Our target is a Mop domain-containing protein from Pseudomonadota: MSIQSINSRNQFRGKVREIIEGPVVSEVDVETPFGTVTSVITTRSVKELDLKPGVEVLAVVKATEVSIAKL

Our starting minibinder is: SKREEVKEAKKELDEFLEKLEKGDYESAEGFTLVFEPDSLISLEGIKDAVAEAESDEEKKLIIKEAREIVYNKLDSFLQ

Predicted structure:
Amino acid sequence: MSIQSINSRNQFRGKVREIIEGPVVSEVDVETPFGTVTSVITTRSVKELDLKPGVEVLAVVKATEVSIAKL
Amino acid sequence: SKREEVKEAKKELDEFLEKLEKGDYESAEGFTLVFEPDSLISLEGIKDAVAEAESDEEKKLIIKEAREIVYNKLDSFLQ
């Protein structure tokens, strides 16, 4: 993992709250102190990473994918 | 309105998935929806999966299931 790639990304520590598994694609909901992060990934990835409710994970979001909206 | 926000999010999702379908992976930058103050949805993993798929049939299936999952998630915000 490149440190330069990490420096351009936001990382949110959280726990897997729920996994909604489809045949090929799964939804992984991660609970963080600042809200819910949902990742849509392949079911193969879920199995390879051994993701289950309660597992601690880092939700990684690229800085360019973060938008700001005034309330 | 929340209904209008969901409609726009679906449109943005469809545009992203169309780029993946065409093999236009560079212009399909990582797709992340920030929806409601406390919810973020990322499809970066789908972009990678489509790019690595071994056949057009596999690509289409990944895209079809991703659309269904995200549509269902977005519709759940209207409950």

Every structure and every verdict on binding here comes from prediction rather than measurement.

We begin with three swaps in the binder: S39→F, A49→E and E65→D. S39 and A49 only graze the target's T36 and T42, respectively, while binder E65 lies against target P23, V24 and V25 and hydrogen-bonds to the valines' backbone. Together, the swaps are predicted to weaken binding greatly. No reliable bound structure emerges. Aspartate may be too short to reach that backbone, but we cannot separate the three effects.

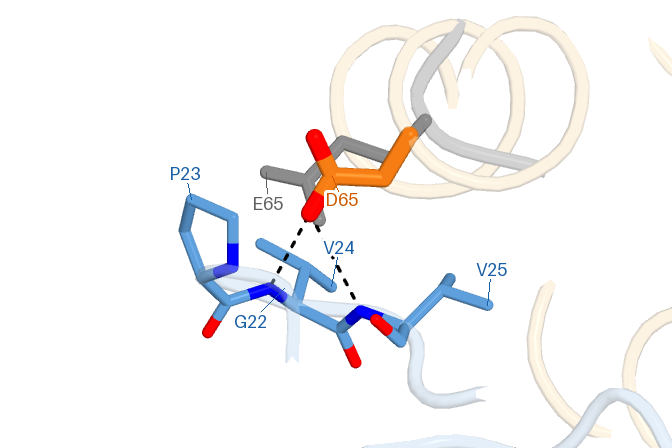
E65→D near target G22, P23, V24 and V25, with the old side chain gray, the new one orange and target residues blue. Dashes in these pictures mark polar contacts in a single prediction; only those that persist from model to model count as bonds in the text.

Back on the starting design, we try L40→I, E65→M and I69→Y. L40 makes backbone hydrogen bonds with target T36 and T38, binder E65 holds the stretch around target V24, and I69 rests on target V25 and S26. With these swaps, predicted affinity falls sharply. The binder's placement becomes uncertain. Methionine cannot replace glutamate's hydrogen bonds and tyrosine adds bulk, so either could contribute.

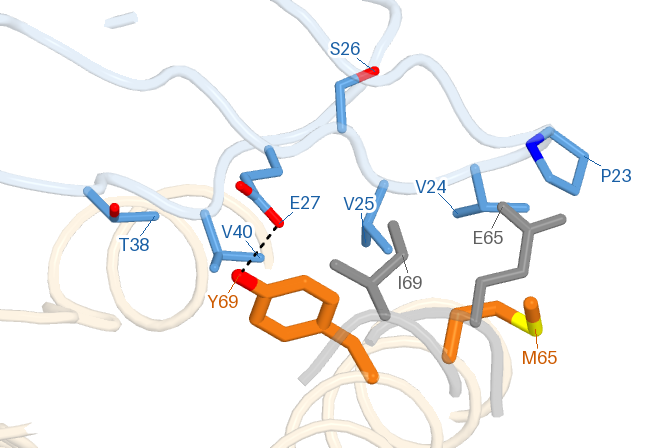
E65→M and I69→Y beside target P23 through E27.

Now take L40→I alone, at that strand position paired with target T36 and T38. In this event, modelled affinity will probably stay put. Isoleucine keeps the backbone bonds, which need no particular side chain. The starting design remains the running best.

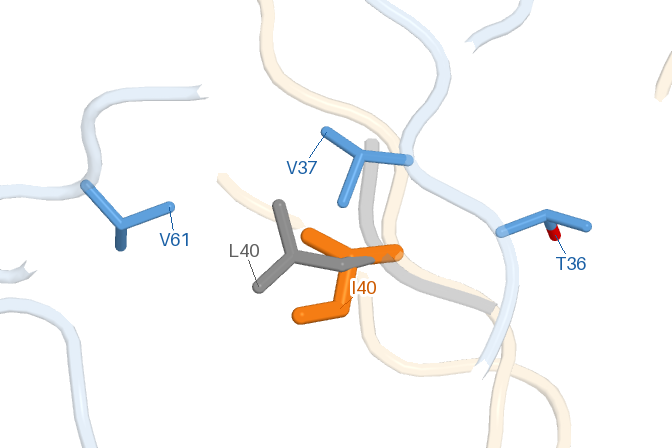
L40→I beside target T36, V37 and V61.

The next variant changes the binder's second helix with E44→K, I46→F and A49→L. E44 forms a salt bridge with target K62, I46 nestles against target V25, V40 and I41, and A49 brushes target T42. This combination greatly weakens predicted binding. We get no dependable complex to inspect, though lysine could repel K62 and phenylalanine could crowd the hydrophobic patch.

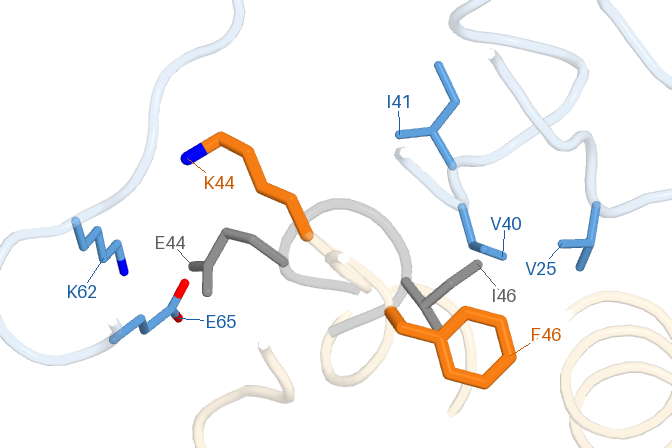
I46→F and E44→K among target V25, V40, I41, K62 and E65.

On the third helix, A66→W replaces an alanine just within reach of target V25 and V40. With tryptophan, computed affinity drops steeply. The binder finds no convincing placement, probably because the large ring has no room between helix and target.

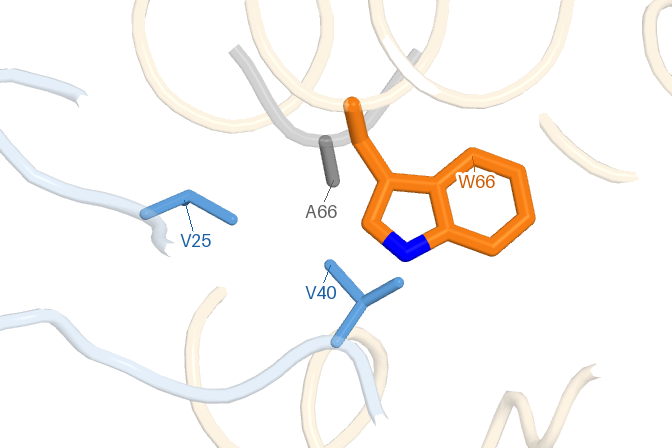
A66→W facing target V25 and V40.

What about E44→T? The binder's glutamate pairs with target K62 but also sits near the like-charged target E65. After this swap, affinity is expected to stay about level. Threonine makes no lasting target contact, and binder T32 loses its hydrogen bond to target E65. Perhaps relief from repulsion offsets the lost attractions. We keep the glutamate.

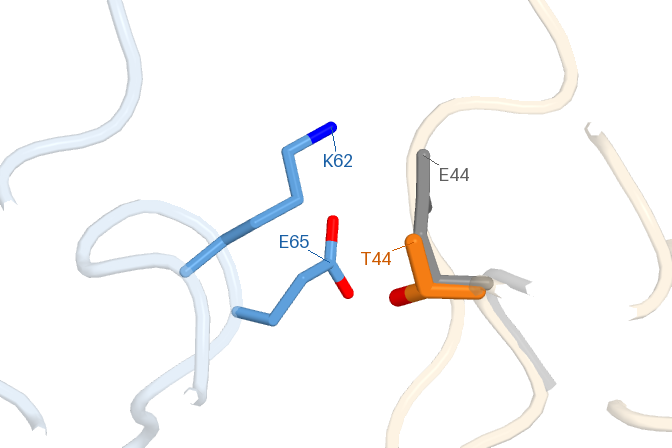
E44→T near target K62 and E65.

Next come T32→E, L43→F and E57→A. T32 touches and hydrogen-bonds to target E65, L43 leans on target V40, and E57 has no steady partner on the target. These swaps leave predicted binding essentially unchanged. E32 still touches target E65 without the hydrogen bond, F43 still meets V40, and binder K73 gains packing against target E27 and T38. Small gains and losses may cancel, and the variant is set aside.

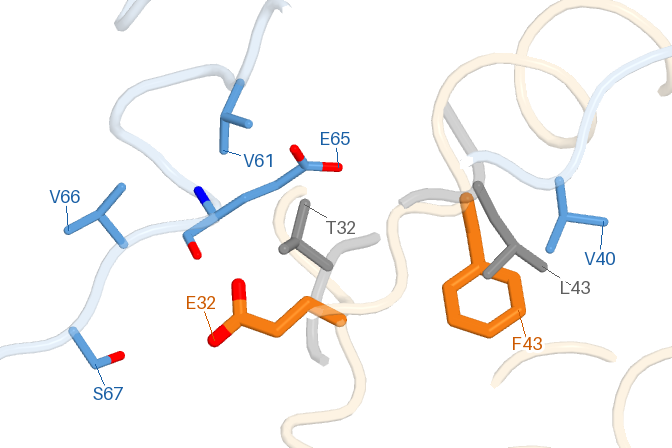
T32→E and L43→F near target V40, V61 and E65.

E44→D keeps the charge but shortens the side chain that bridges to target K62. With aspartate, modelled affinity stays roughly where it was. D44 scarcely reaches K62, while binder I62 picks up contact with target V25. As with threonine, the salt bridge appears to offer little net benefit.

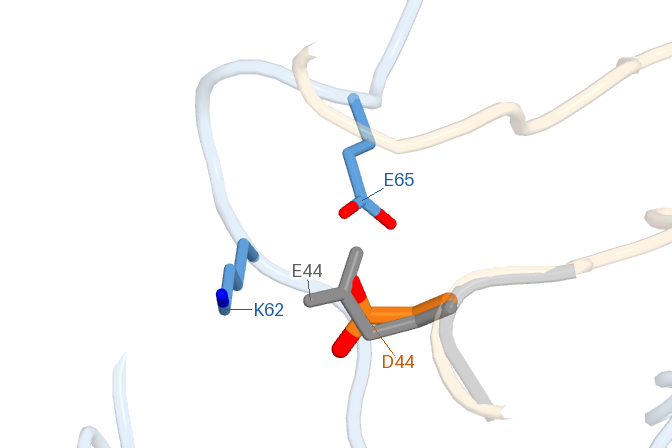
E44→D near target K62 and E65.

Next door, G45→S adds a side chain where the binder only skims target V40 and I41. Here, computed affinity will probably hold steady. Serine settles against target I41, and binder I62 against target V25, but these contacts apparently add little. Our running best is still the starting design.

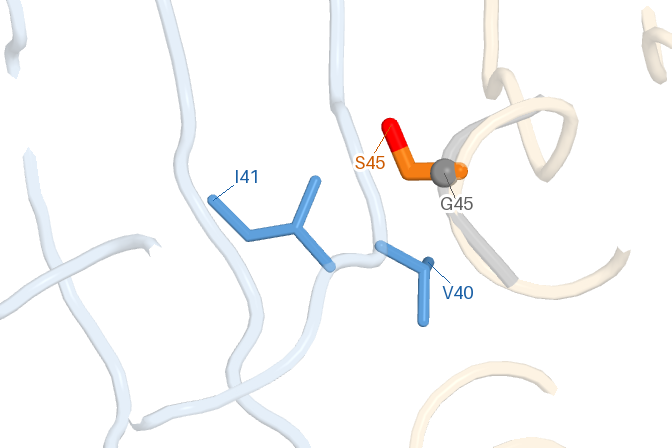
G45→S beside target V40 and I41.

Consider I69→W, at the helix position lying over target V25 and S26. This swap is predicted to weaken binding. There is no trustworthy bound arrangement, so we can only infer that a broad aromatic ring fits less well than isoleucine. The earlier variant containing tyrosine here is consistent with that.

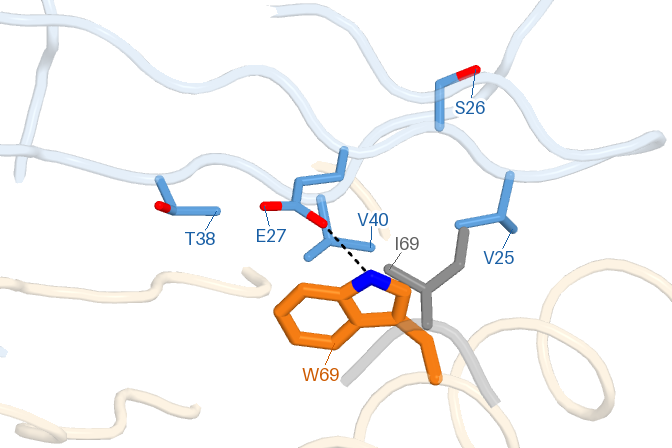
I69→W near target V25, S26, E27, T38 and V40.

I46→Y changes the residue seated on the target's V25, V40 and I41. With tyrosine, expected affinity falls a long way. Again the complex is poorly defined. Both variants with an aromatic residue here fare badly, suggesting that this patch prefers a compact aliphatic side chain.

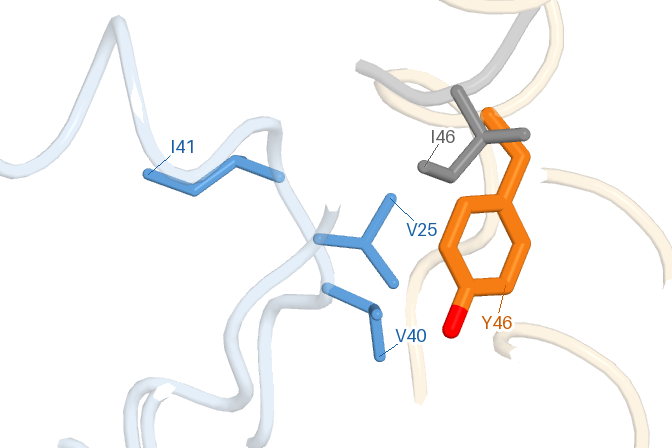
I46→Y against target V25, V40 and I41.

D38→N removes a charge from a binder loop whose backbone hydrogen-bonds to target T36. In this case, affinity is predicted to increase. The backbone bond persists, and the differences appear elsewhere. Binder E29 gains a hydrogen bond to target T64, and S42 replaces T32 as the binder's hydrogen-bond partner for target E65, although binder K47 approaches the like-charged target K62. The neutral amide may let the binder settle differently. This variant becomes the running best.

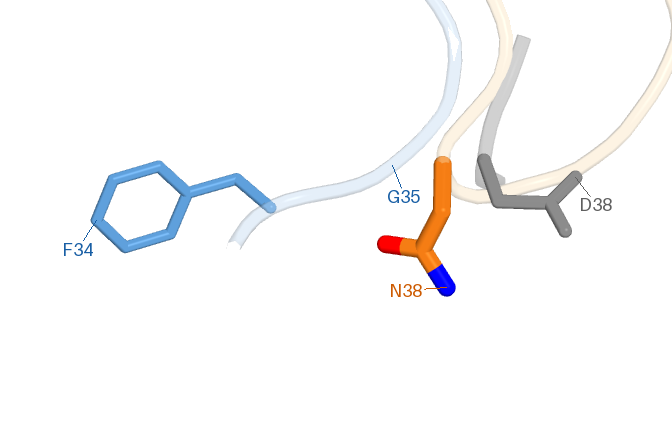
D38→N near target F34 and G35.

On that background we revisit L40→I. Besides its backbone bonds, the leucine now packs against target V37 and V61. This time the swap weakens predicted binding. Isoleucine keeps the backbone bonds but loses that packing, and the new hydrogen bonds from binder E29 and S42 disappear. Leucine's shape seems to matter once its side chain is engaged, which would explain why the same swap is neutral in the starting design.

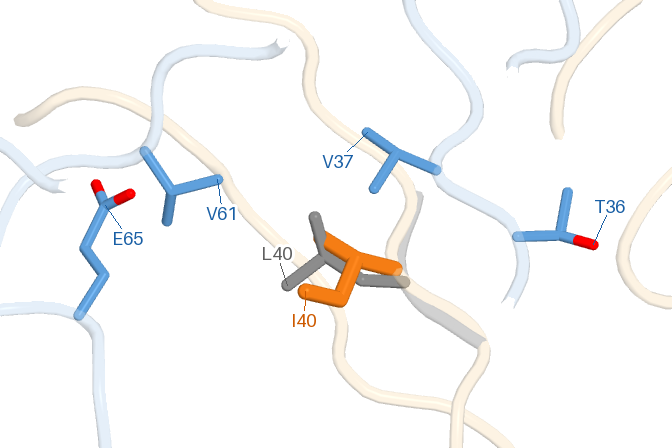
L40→I among target T36, V37, V61 and E65.

With leucine retained, we try S42→V. This serine pairs its backbone with target T38 and V40 and hydrogen-bonds to target E65. With valine, computed affinity falls. The backbone pairing survives, but the bond to E65 goes with the hydroxyl. Binder E29 also loses its bond to target T64, and binder L40 and E44 lose packing on target V61 and K62, so the cost may be spread across several positions.

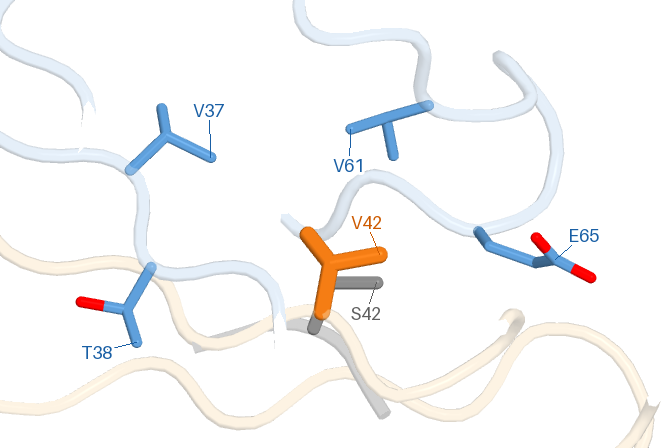
S42→V beside target V37, T38, V61 and E65.

Now we add S39→L, L43→F and E52→N to the running best. S39 lightly touches target T36, L43 rests on target V40, and E52 makes no persistent target contact. Given these swaps, affinity is expected to increase. L39 packs against target F34 and takes over the backbone bond to T36 from binder N38, which now hydrogen-bonds to target T38. F43 stays on V40, and N52 remains unengaged. The hydrophobic contact with F34 is a plausible reason, but no variant isolates it. All three swaps enter the running best.

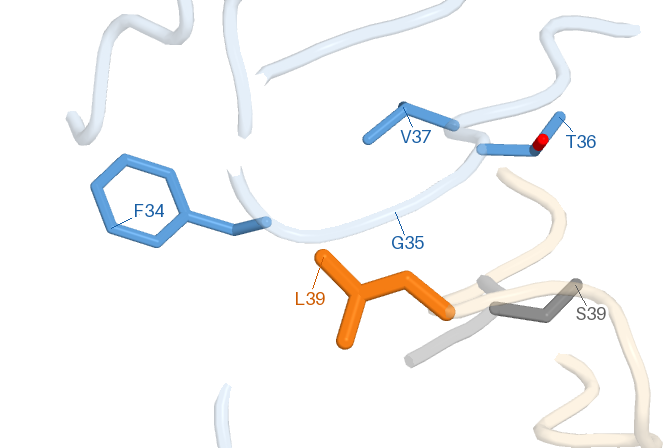
S39→L beside target F34, G35, T36 and V37.

S42→N puts a longer polar group in place of the serine bonded to target T38, V40 and E65. The swap weakens modelled binding. Asparagine preserves those bonds, yet binder E29 lets go of target T64, and binder E44 stops packing on target K62. Valine causes similar losses, so this position probably needs serine's small size, and hydrogen bonding alone seems insufficient. Serine stays.

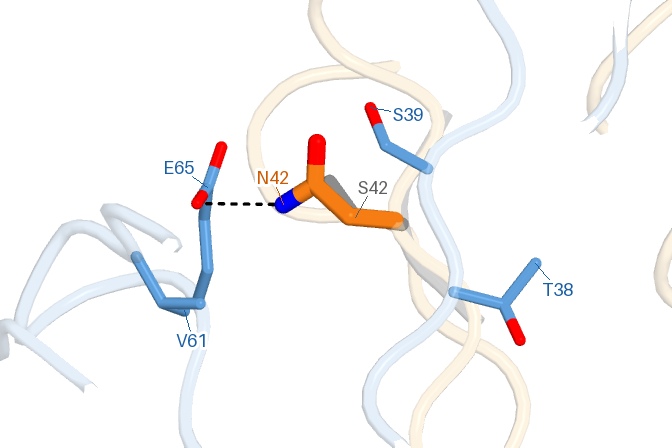
S42→N near target T38, S39, V61 and E65.

Take L39→H, L40→I and A66→V together. L39 contacts target F34 and T36, L40 contacts target T38 and V61, and A66 grazes target V25 and V40. With this trio, predicted affinity falls sharply. H39 meets target T36 and T38 but leaves F34, I40 makes backbone bonds without packing on V61, and binder E29 loses target T64. V66 does pack against V25 and V40. Lost hydrophobic contacts or crowding by valine could be responsible, and we cannot apportion the blame.

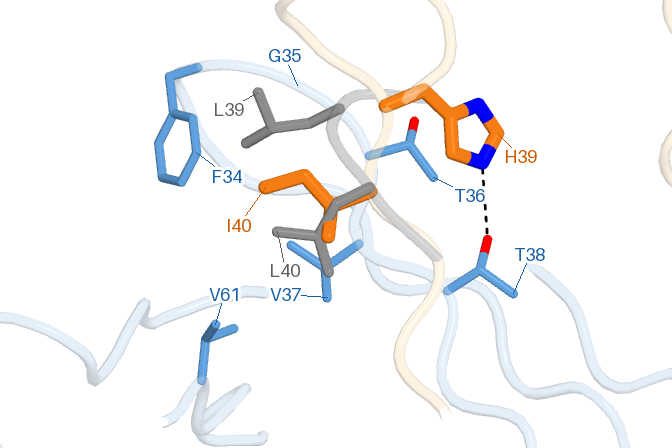
L40→I and L39→H along target F34 through T38 and near V61.

The overall best carries D38→N, S39→L, L43→F and E52→N, and is predicted to bind far better than the start, with a confidently modelled interface: SKREEVKEAKKELDEFLEKLEKGDYESAEGFTLVFEPNLLISFEGIKDAVANAESDEEKKLIIKEAREIVYNKLDSFLQ

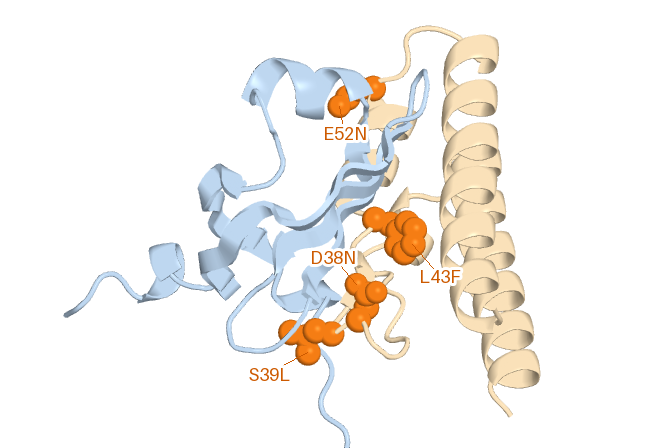
The final complex, with the target pale blue, the binder pale orange and side chains that differ from the start as orange spheres.

So what does this target want? The predictions favor a binder whose backbone pairs with the target strand at T36, T38 and V40. Along that part of the binder, they favor neutral asparagine at 38, leucine at 40 against target V61, and a small serine at 42 bonding to target E65. Leucine at 39 against target F34 probably helps, and a hydrogen bond from binder E29 to target T64 is present in both improved designs.

On the helices, the favored design keeps aliphatic I46 and I69 around target V25, a small A66, a glutamate at 65 reaching the backbone of target V24 and V25, and K73 pairing with target E27 and D29, though those last two binder residues are never tested alone. The salt bridge from binder E44 looks dispensable. What the predictions advise against is aromatic bulk at binder positions 46, 66 and 69, a larger residue at 42, and isoleucine at 40 once the leucine there is packed against the target.